The target is a ferredoxin from Bacteroidota, with the sequence: MGQITIENLNNKEISNTDNSKSVLDIIHESGIDWMHACGKKGRCTTCKIIVVEGADQLSPIEETEQLLFDAGKLQSGERVACQAKLLGDVKVRVADKNKFPHMTYTA

The starting minibinder has the sequence: HRYLLILVVVNPKDPGNPRMSYVILNSKKEVIREVKRIFRKYRYYHFTIEIYDENLIKLKVIEYPYYDIHQ

Folding the sequences together gives this model.
């Protein structure tokens, strides 16, 4: 049970009651477009989120995601949304490289 | 009528460097042709194609890989 706030989408709030869903699934099911390209398997950074607040409210980093950190493909404060589960309230941002051309971002 | 096709592609050998591109297409026939071209060009990549109508309503999401059910 938790809430995702997307800071640079005008602080859009998404509530979720199913802690088995990834952050990416929660975002997509709410009707918000979010970039992804690797079948949601955690093998790339296309669905990256920047965690502004509540990093301890996301599920622990597991082996697949840790490989991306070890390779320098993810930086501190970043997570792969398809691998992170929502355990509580978090605030995230869309990274500049992951912005879609048809969407309007507030920062 | 016009369509927006967005392609997000990543080389599985370089997973930290995704690319995004898009094109405006003027018919359903052109959309089908472009999708086929993408599948031929990026057959060894991972990609997502999202197709929108002129009012930016999402019509279709095509996700690839299909390459392996035993990984």
């Amino acid at each position: 049970m938790g809430q995702i706030t997307i800071e640079n989408l005008n602080n859009k709030e998404i509530s979720n009651t199913d802690n088995s869903k990834s952050v990416l699934d929660i975002i997509h099911e709410s009707g918000i477009d979010w970039m992804h390209a690797c079948g949601k398997k955690g093998r790339c950074t296309t669905c990256k989120i920047i965690v502004v607040e509540g990093a301890d409210q996301l599920s622990p980093i597991e082996e697949t995601e840790q490989l991306l950190f070890d390779a320098g493909k993810l930086q501190s404060g970043e997570r792969v949304a398809c691998q992170a589960k929502l355990l509580g309230d978090v605030k995230v941002r869309v990274a500049d490289k992951n912005k879609f051309p048809h969407m309007t971002y507030t920062a | 009528h016009r369509y927006l096709l967005i392609l997000v592609v990543v080389n599985p050998k370089d997973p930290g460097n995704p690319r995004m591109s898009y094109v405006i297409l003027n018919s359903k026939k052109e959309v089908i042709r472009e999708v086929k071209r993408i599948f031929r060009k990026y057959r060894y990549y991972h990609f997502t194609i999202e197709i929108y109508d002129e009012n930016l309503i999402k019509l279709k999401v095509i996700e690839y890989p299909y390459y392996d059910i035993h990984q």

Every structure and binding outcome described here is computed rather than measured.

Once I6T/P18F/V23T is in the binder's sequence, predicted affinity is lower than at the start. Originally, binder I6 on the first strand lies against target F100, P101 and H102, binder P18 in a loop touches target T46, and binder V23 has no lasting partner on the target. The variant cannot be placed reliably, so its contacts do not reveal which swap is responsible. The starting design remains the running best.

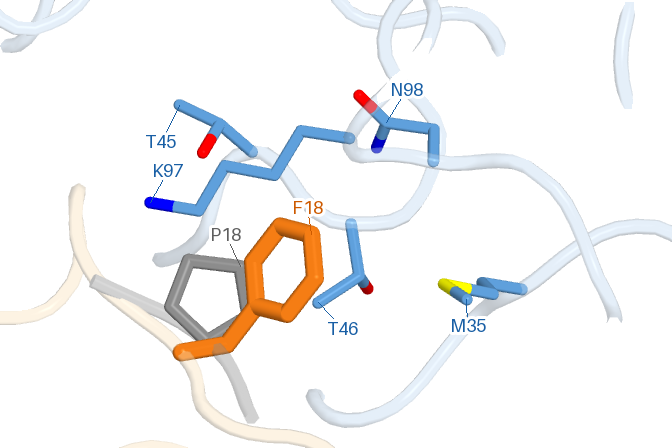
P18F is shown near target M35, T45, T46, K97 and N98, with the old side chain gray, the new one orange and the target's residues blue. These views use one predicted model apiece and draw its polar contacts as dashes; a bond that most other predictions lack is treated as absent in the text.

P18F alone is worth a look, because it greatly improves predicted binding. Where proline reaches only target T46, phenylalanine also meets M35, T45, K97 and N98, suggesting that the larger ring fills a space between the target's loops. The backbone hydrogen bond to target T45 passes from binder P15 to G16, and binder E50 comes against target F100. P18F is carried forward.

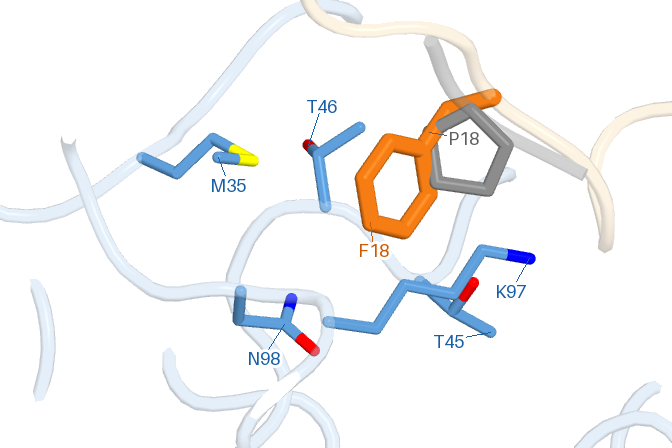
P18F is shown among target M35, T45, T46, K97 and N98.

The I6T variant shows sharply reduced predicted binding relative to the new running best. Isoleucine offers a nonpolar surface to target F100, P101 and H102, whereas the smaller, more polar threonine yields no dependable model of the complex. With its present neighbours, binder position 6 seems to supply hydrophobic contact that the interface cannot spare. The swap is dropped.

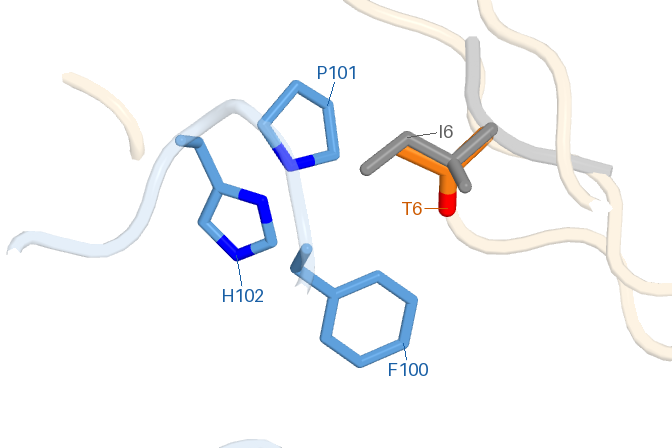
I6T is shown beside target F100, P101 and H102.

Judged against the running best, the L4N/V10W variant's modelled hold on the target is looser. Binder L4 rests against target H102, a contact that asparagine does not maintain. Binder V10 touches only target C44, while tryptophan also reaches A37, C38 and R43 and hydrogen-bonds to the A37 backbone. Elsewhere, binder E63 stops packing against target H36. The losses may outweigh the added surface, or the bulky ring may carry its own cost. Neither swap is kept.

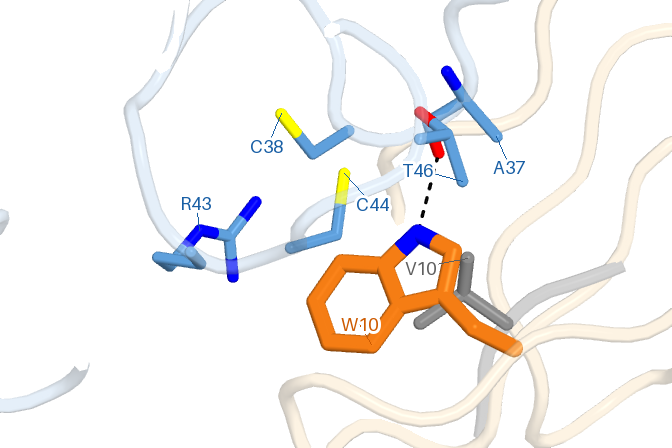
V10W is shown with target A37, C38, R43, C44 and T46.

With L4K, the binder is predicted to hold the target less firmly. Lysine, like asparagine, fails to keep leucine's contact with target H102. Binder M20 picks up target F100, but binder E50 and E63 lose their packing against target F100 and H36, respectively. Both polar replacements point to a preference for a nonpolar side chain beside the histidine ring, and binder L4 stays.

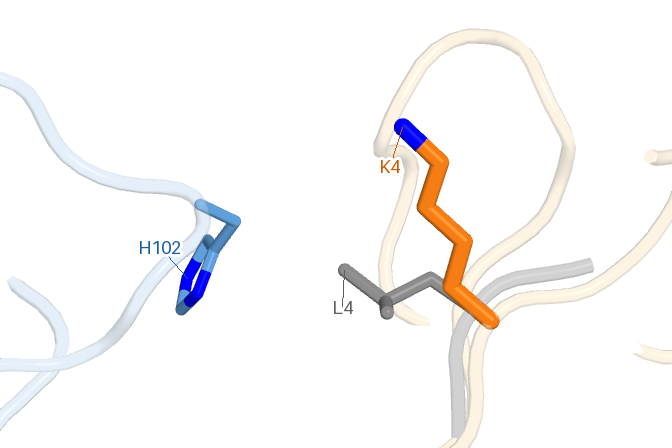
L4K is shown next to target H102.

Once G16Q/M20V/Y52H is in the sequence, affinity is expected to be much lower. In the running best, the backbone of binder G16 bonds to target T45, binder M20 lies against target M35 and P101, and binder Y52 hydrogen-bonds to target D33 and H102. No trustworthy arrangement emerges for the variant. Replacing glycine could restrict the loop, and the shorter side chains could fall short of their partners, but these effects cannot be separated. All three swaps are discarded.

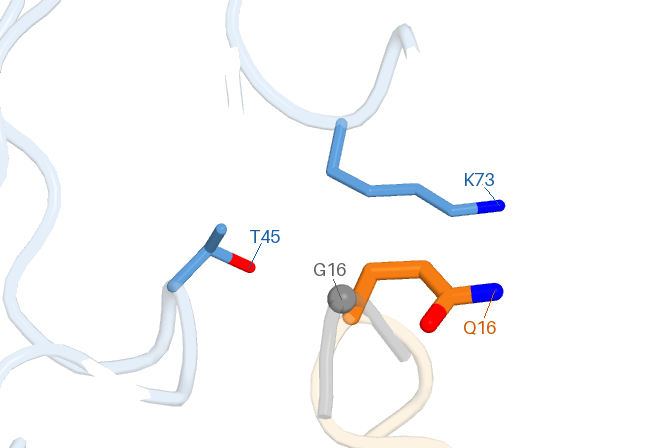
G16Q is shown near target T45 and K73.

H46D/L56N merits a look, as it improves computed binding. Binder H46, on the third strand, only grazes target A37 and C38, whereas aspartate sits against C38 and forms a salt bridge with target R43. At binder position 56, asparagine preserves leucine's contact with target H102. Binder P65 and D68 also gain contact with target G39 and K41, respectively, while binder I6 slips off target H102 and binder E63 loses its packing against target H36. The new charge pair is a plausible source of the gain, although neither swap is tested alone. Both are carried forward.

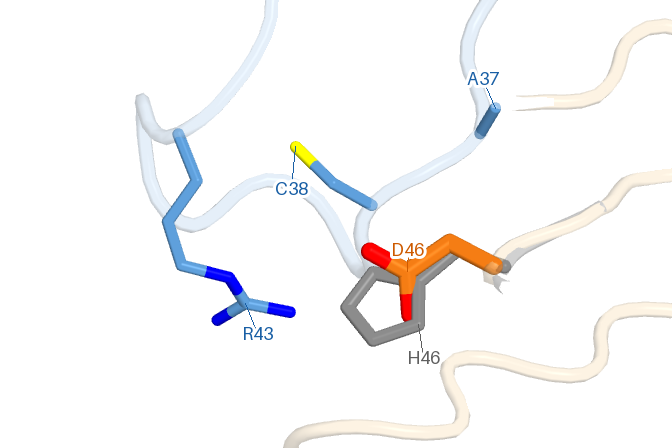
H46D is shown with target A37, C38 and R43.

The N56F variant shows essentially unchanged binding in the prediction. Phenylalanine touches target H102 as asparagine does and finds no further partner, so a larger hydrophobic surface appears to offer little at this loop position. The binder keeps N56.

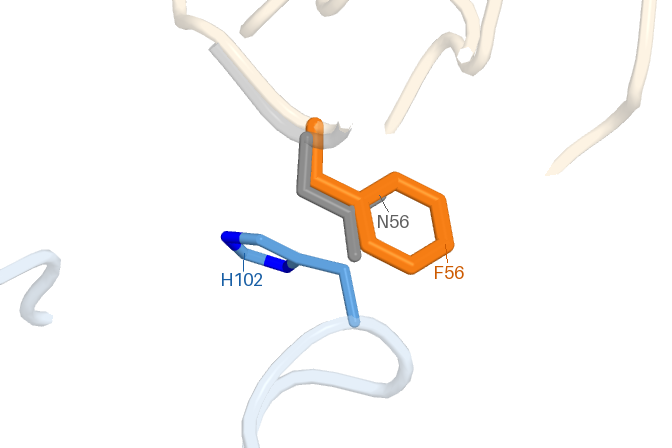
N56F is shown beside target H102.

Compared with the running best, the M20N variant has a looser predicted hold on the target. From the binder's second strand, methionine spans target M35 and P101, while asparagine retains only M35. Binder P65 also loses target G39. A long, flexible, nonpolar side chain probably suits this hydrophobic surface better than a short amide does, and binder M20 is retained.

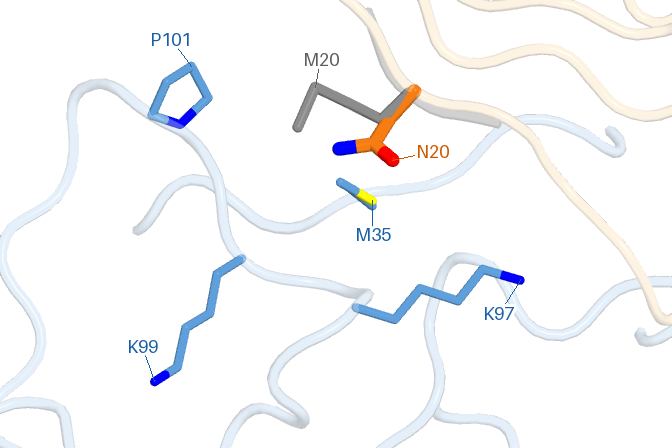
M20N is shown among target M35, K97, K99 and P101.

With I6T/E50W/I69L, the binder is modelled as holding the target more firmly. Binder E50 touches target F100 but places its negative charge near target D33. Tryptophan removes that repulsion and spreads across target M35, H36 and F100. Binder T6 keeps isoleucine's contacts with target F100 and P101, and binder position 69 has no stable contact before or after. Binder D68 gains a salt bridge to target K41, while binder V8 loses target A37.

Since I6T alone is strongly unfavorable in the earlier background, the tryptophan may compensate by covering the same hydrophobic patch. No variant isolates it, however, and H46D/L56N has also entered in the meantime. All three swaps join the running best.

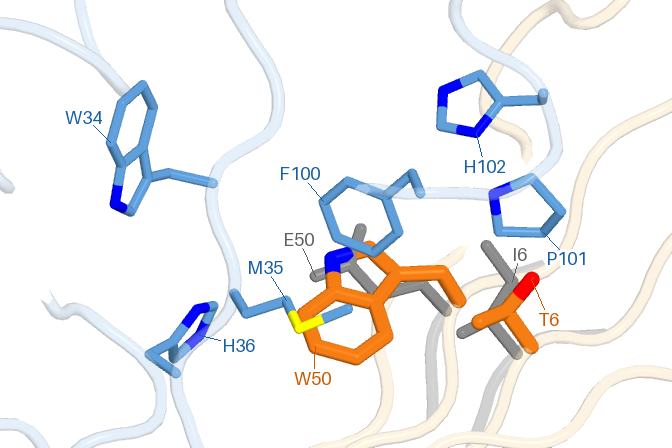
E50W and I6T are shown with target W34, M35, H36, F100, P101 and H102.

Once Y52L/E63R is in place, computed affinity is lower. Leucine still touches target H102, but it cannot make tyrosine's hydrogen bonds to target D33 and H102. On the binder's fourth strand, arginine trades glutamate's hydrogen bond to target H36 for simple packing and brings a positive charge close to target K40. Either change could account for the decline, and neither is adopted.

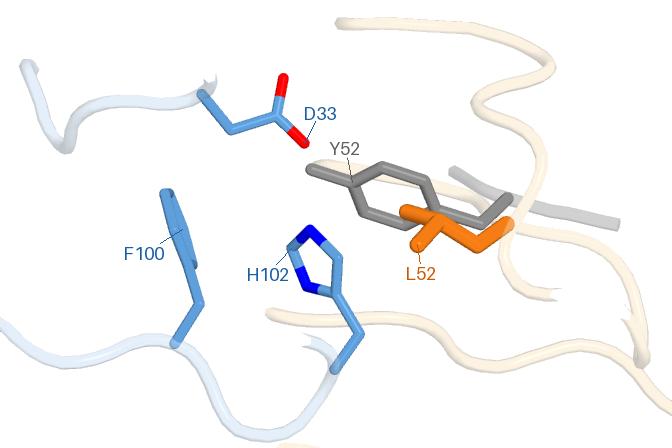
Y52L is shown near target D33, F100 and H102.

S21T is worth a look, because it leaves predicted binding about where it is. Although binder position 21 lies between the interface residues M20 and Y22, neither serine nor threonine engages the target consistently. This fits the way side chains alternate between the faces of a strand. The running best keeps serine.

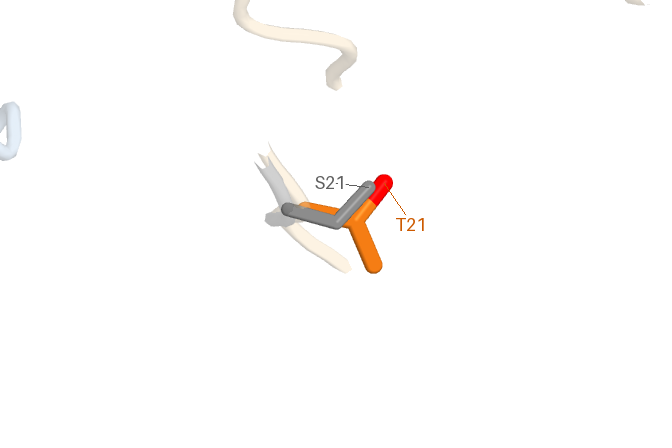
S21T is shown with no target residue close enough to be drawn.

The F18Y/E63D variant shows reduced binding in the model. Tyrosine retains all of phenylalanine's partners and adds a hydrogen bond to target N98 and a backbone hydrogen bond to target K97. Binder D63 still bonds to target H36, and binder L4 gains target P101. These contacts do not explain the decline. Burying a hydroxyl or shortening the acidic side chain might be costly, but the two are not tested apart. The pair is set aside.

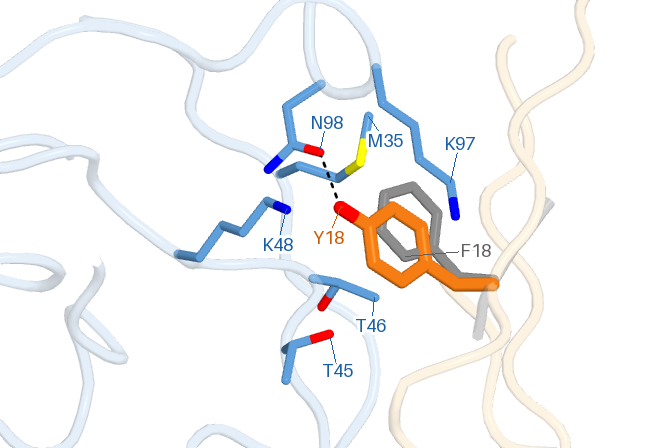
F18Y is shown among target M35, T45, T46, K48, K97 and N98.

Judged against the running best, the F47S/Y52E/N56H variant's predicted hold is far looser. Binder E52 keeps a hydrogen bond to target H102, but replaces tyrosine's bond to target D33 with a repulsion between acids. Binder H56 still touches target H102, without the bond that N56 now makes to its backbone. Binder position 47 only brushes target A37 in either form, though losing a phenylalanine could weaken the binder's own fold. The charge clash is a likely contributor rather than an isolated cause, and none of the swaps is kept.

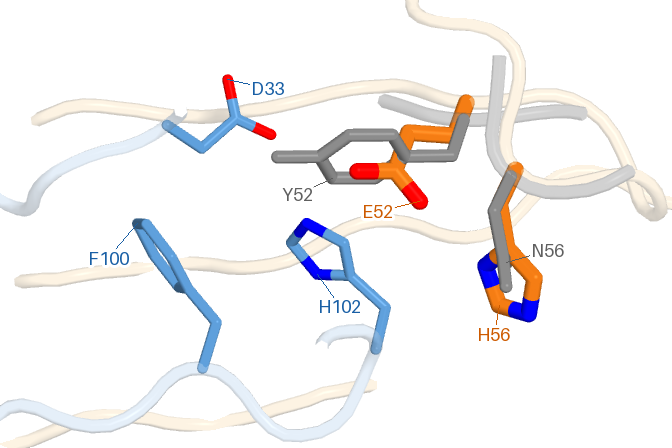
Y52E and N56H are shown beside target D33, F100 and H102.

With K60A, the binder is expected to hold the target about as firmly as before. Neither lysine nor alanine at this fourth-strand position makes a persistent contact with the target, which probably explains why removing the charge matters little. The binder retains K60.

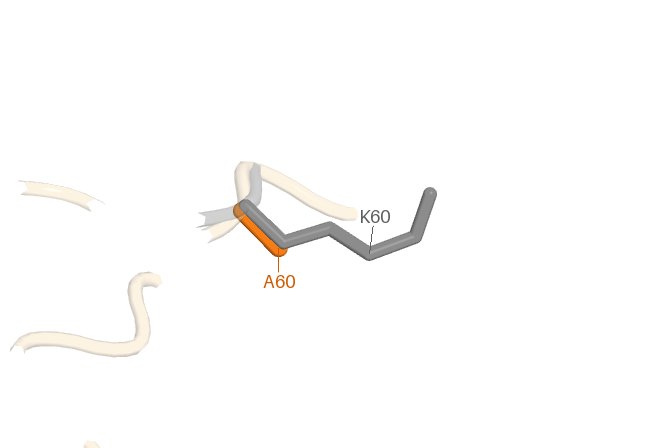
K60A is shown with no target residue near enough to appear.

Once F18T is in the sequence, predicted affinity is lower. Threonine touches target T46 and hydrogen-bonds to target K97, but gives up the ring's packing against target M35, T45, K97 and N98. Binder G16 also loses its backbone bond to target T45, and binder M20 loses target P101. Like proline, threonine seems too small to fill this site, so binder F18 stays.

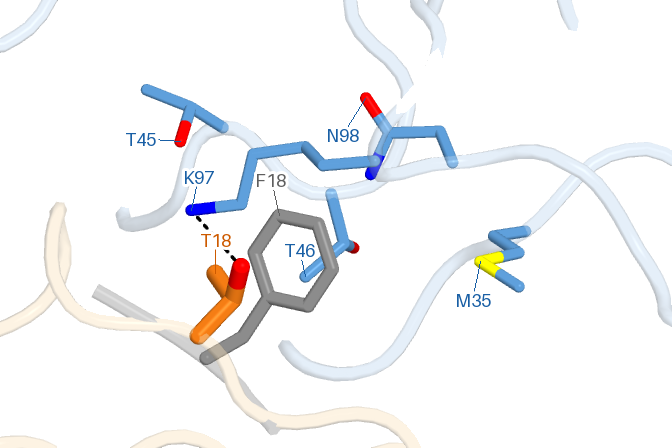
F18T is shown with target M35, T45, T46, K97 and N98.

The best design overall carries I6T/P18F/H46D/E50W/L56N/I69L, has a confidently modelled interface and is predicted to bind far better than the start. Its sequence is: HRYLLTLVVVNPKDPGNFRMSYVILNSKKEVIREVKRIFRKYRYYDFTIWIYDENNIKLKVIEYPYYDLHQ

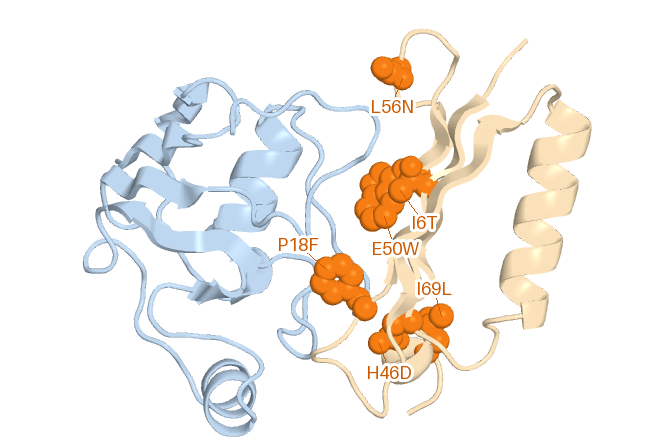
The whole final complex is shown with the target pale blue, the binder pale orange and the side chains that differ from the start as orange spheres.

The predictions favor a binder that covers the target's loops around M35, T46, F100 and P101 with large hydrophobic side chains. Phenylalanine at binder position 18 has the clearest support, and single swaps also favor methionine at 20 and leucine at 4. Tryptophan at binder position 50 appears to suit the same patch, although its evidence comes from a combined variant. Threonine at binder position 6 is tolerated only in designs that also carry that tryptophan.

Around this core, the models favor matched polar groups: binder Y52 bonding to target D33 and H102, binder E63 bonding to target H36, and acidic side chains near target K41 and R43. Binder D46 pairs with target R43 when first introduced, while in the final model it rests against target C38 and binder D68 makes the salt bridges to target K41 and R43. Binder positions 21, 56 and 60 are indifferent to the single swaps tried. The predictions argue against small side chains at binder position 18 and polar ones at 4 or 20 and, more tentatively, against placing an acid beside target D33 or a positive charge beside target K40.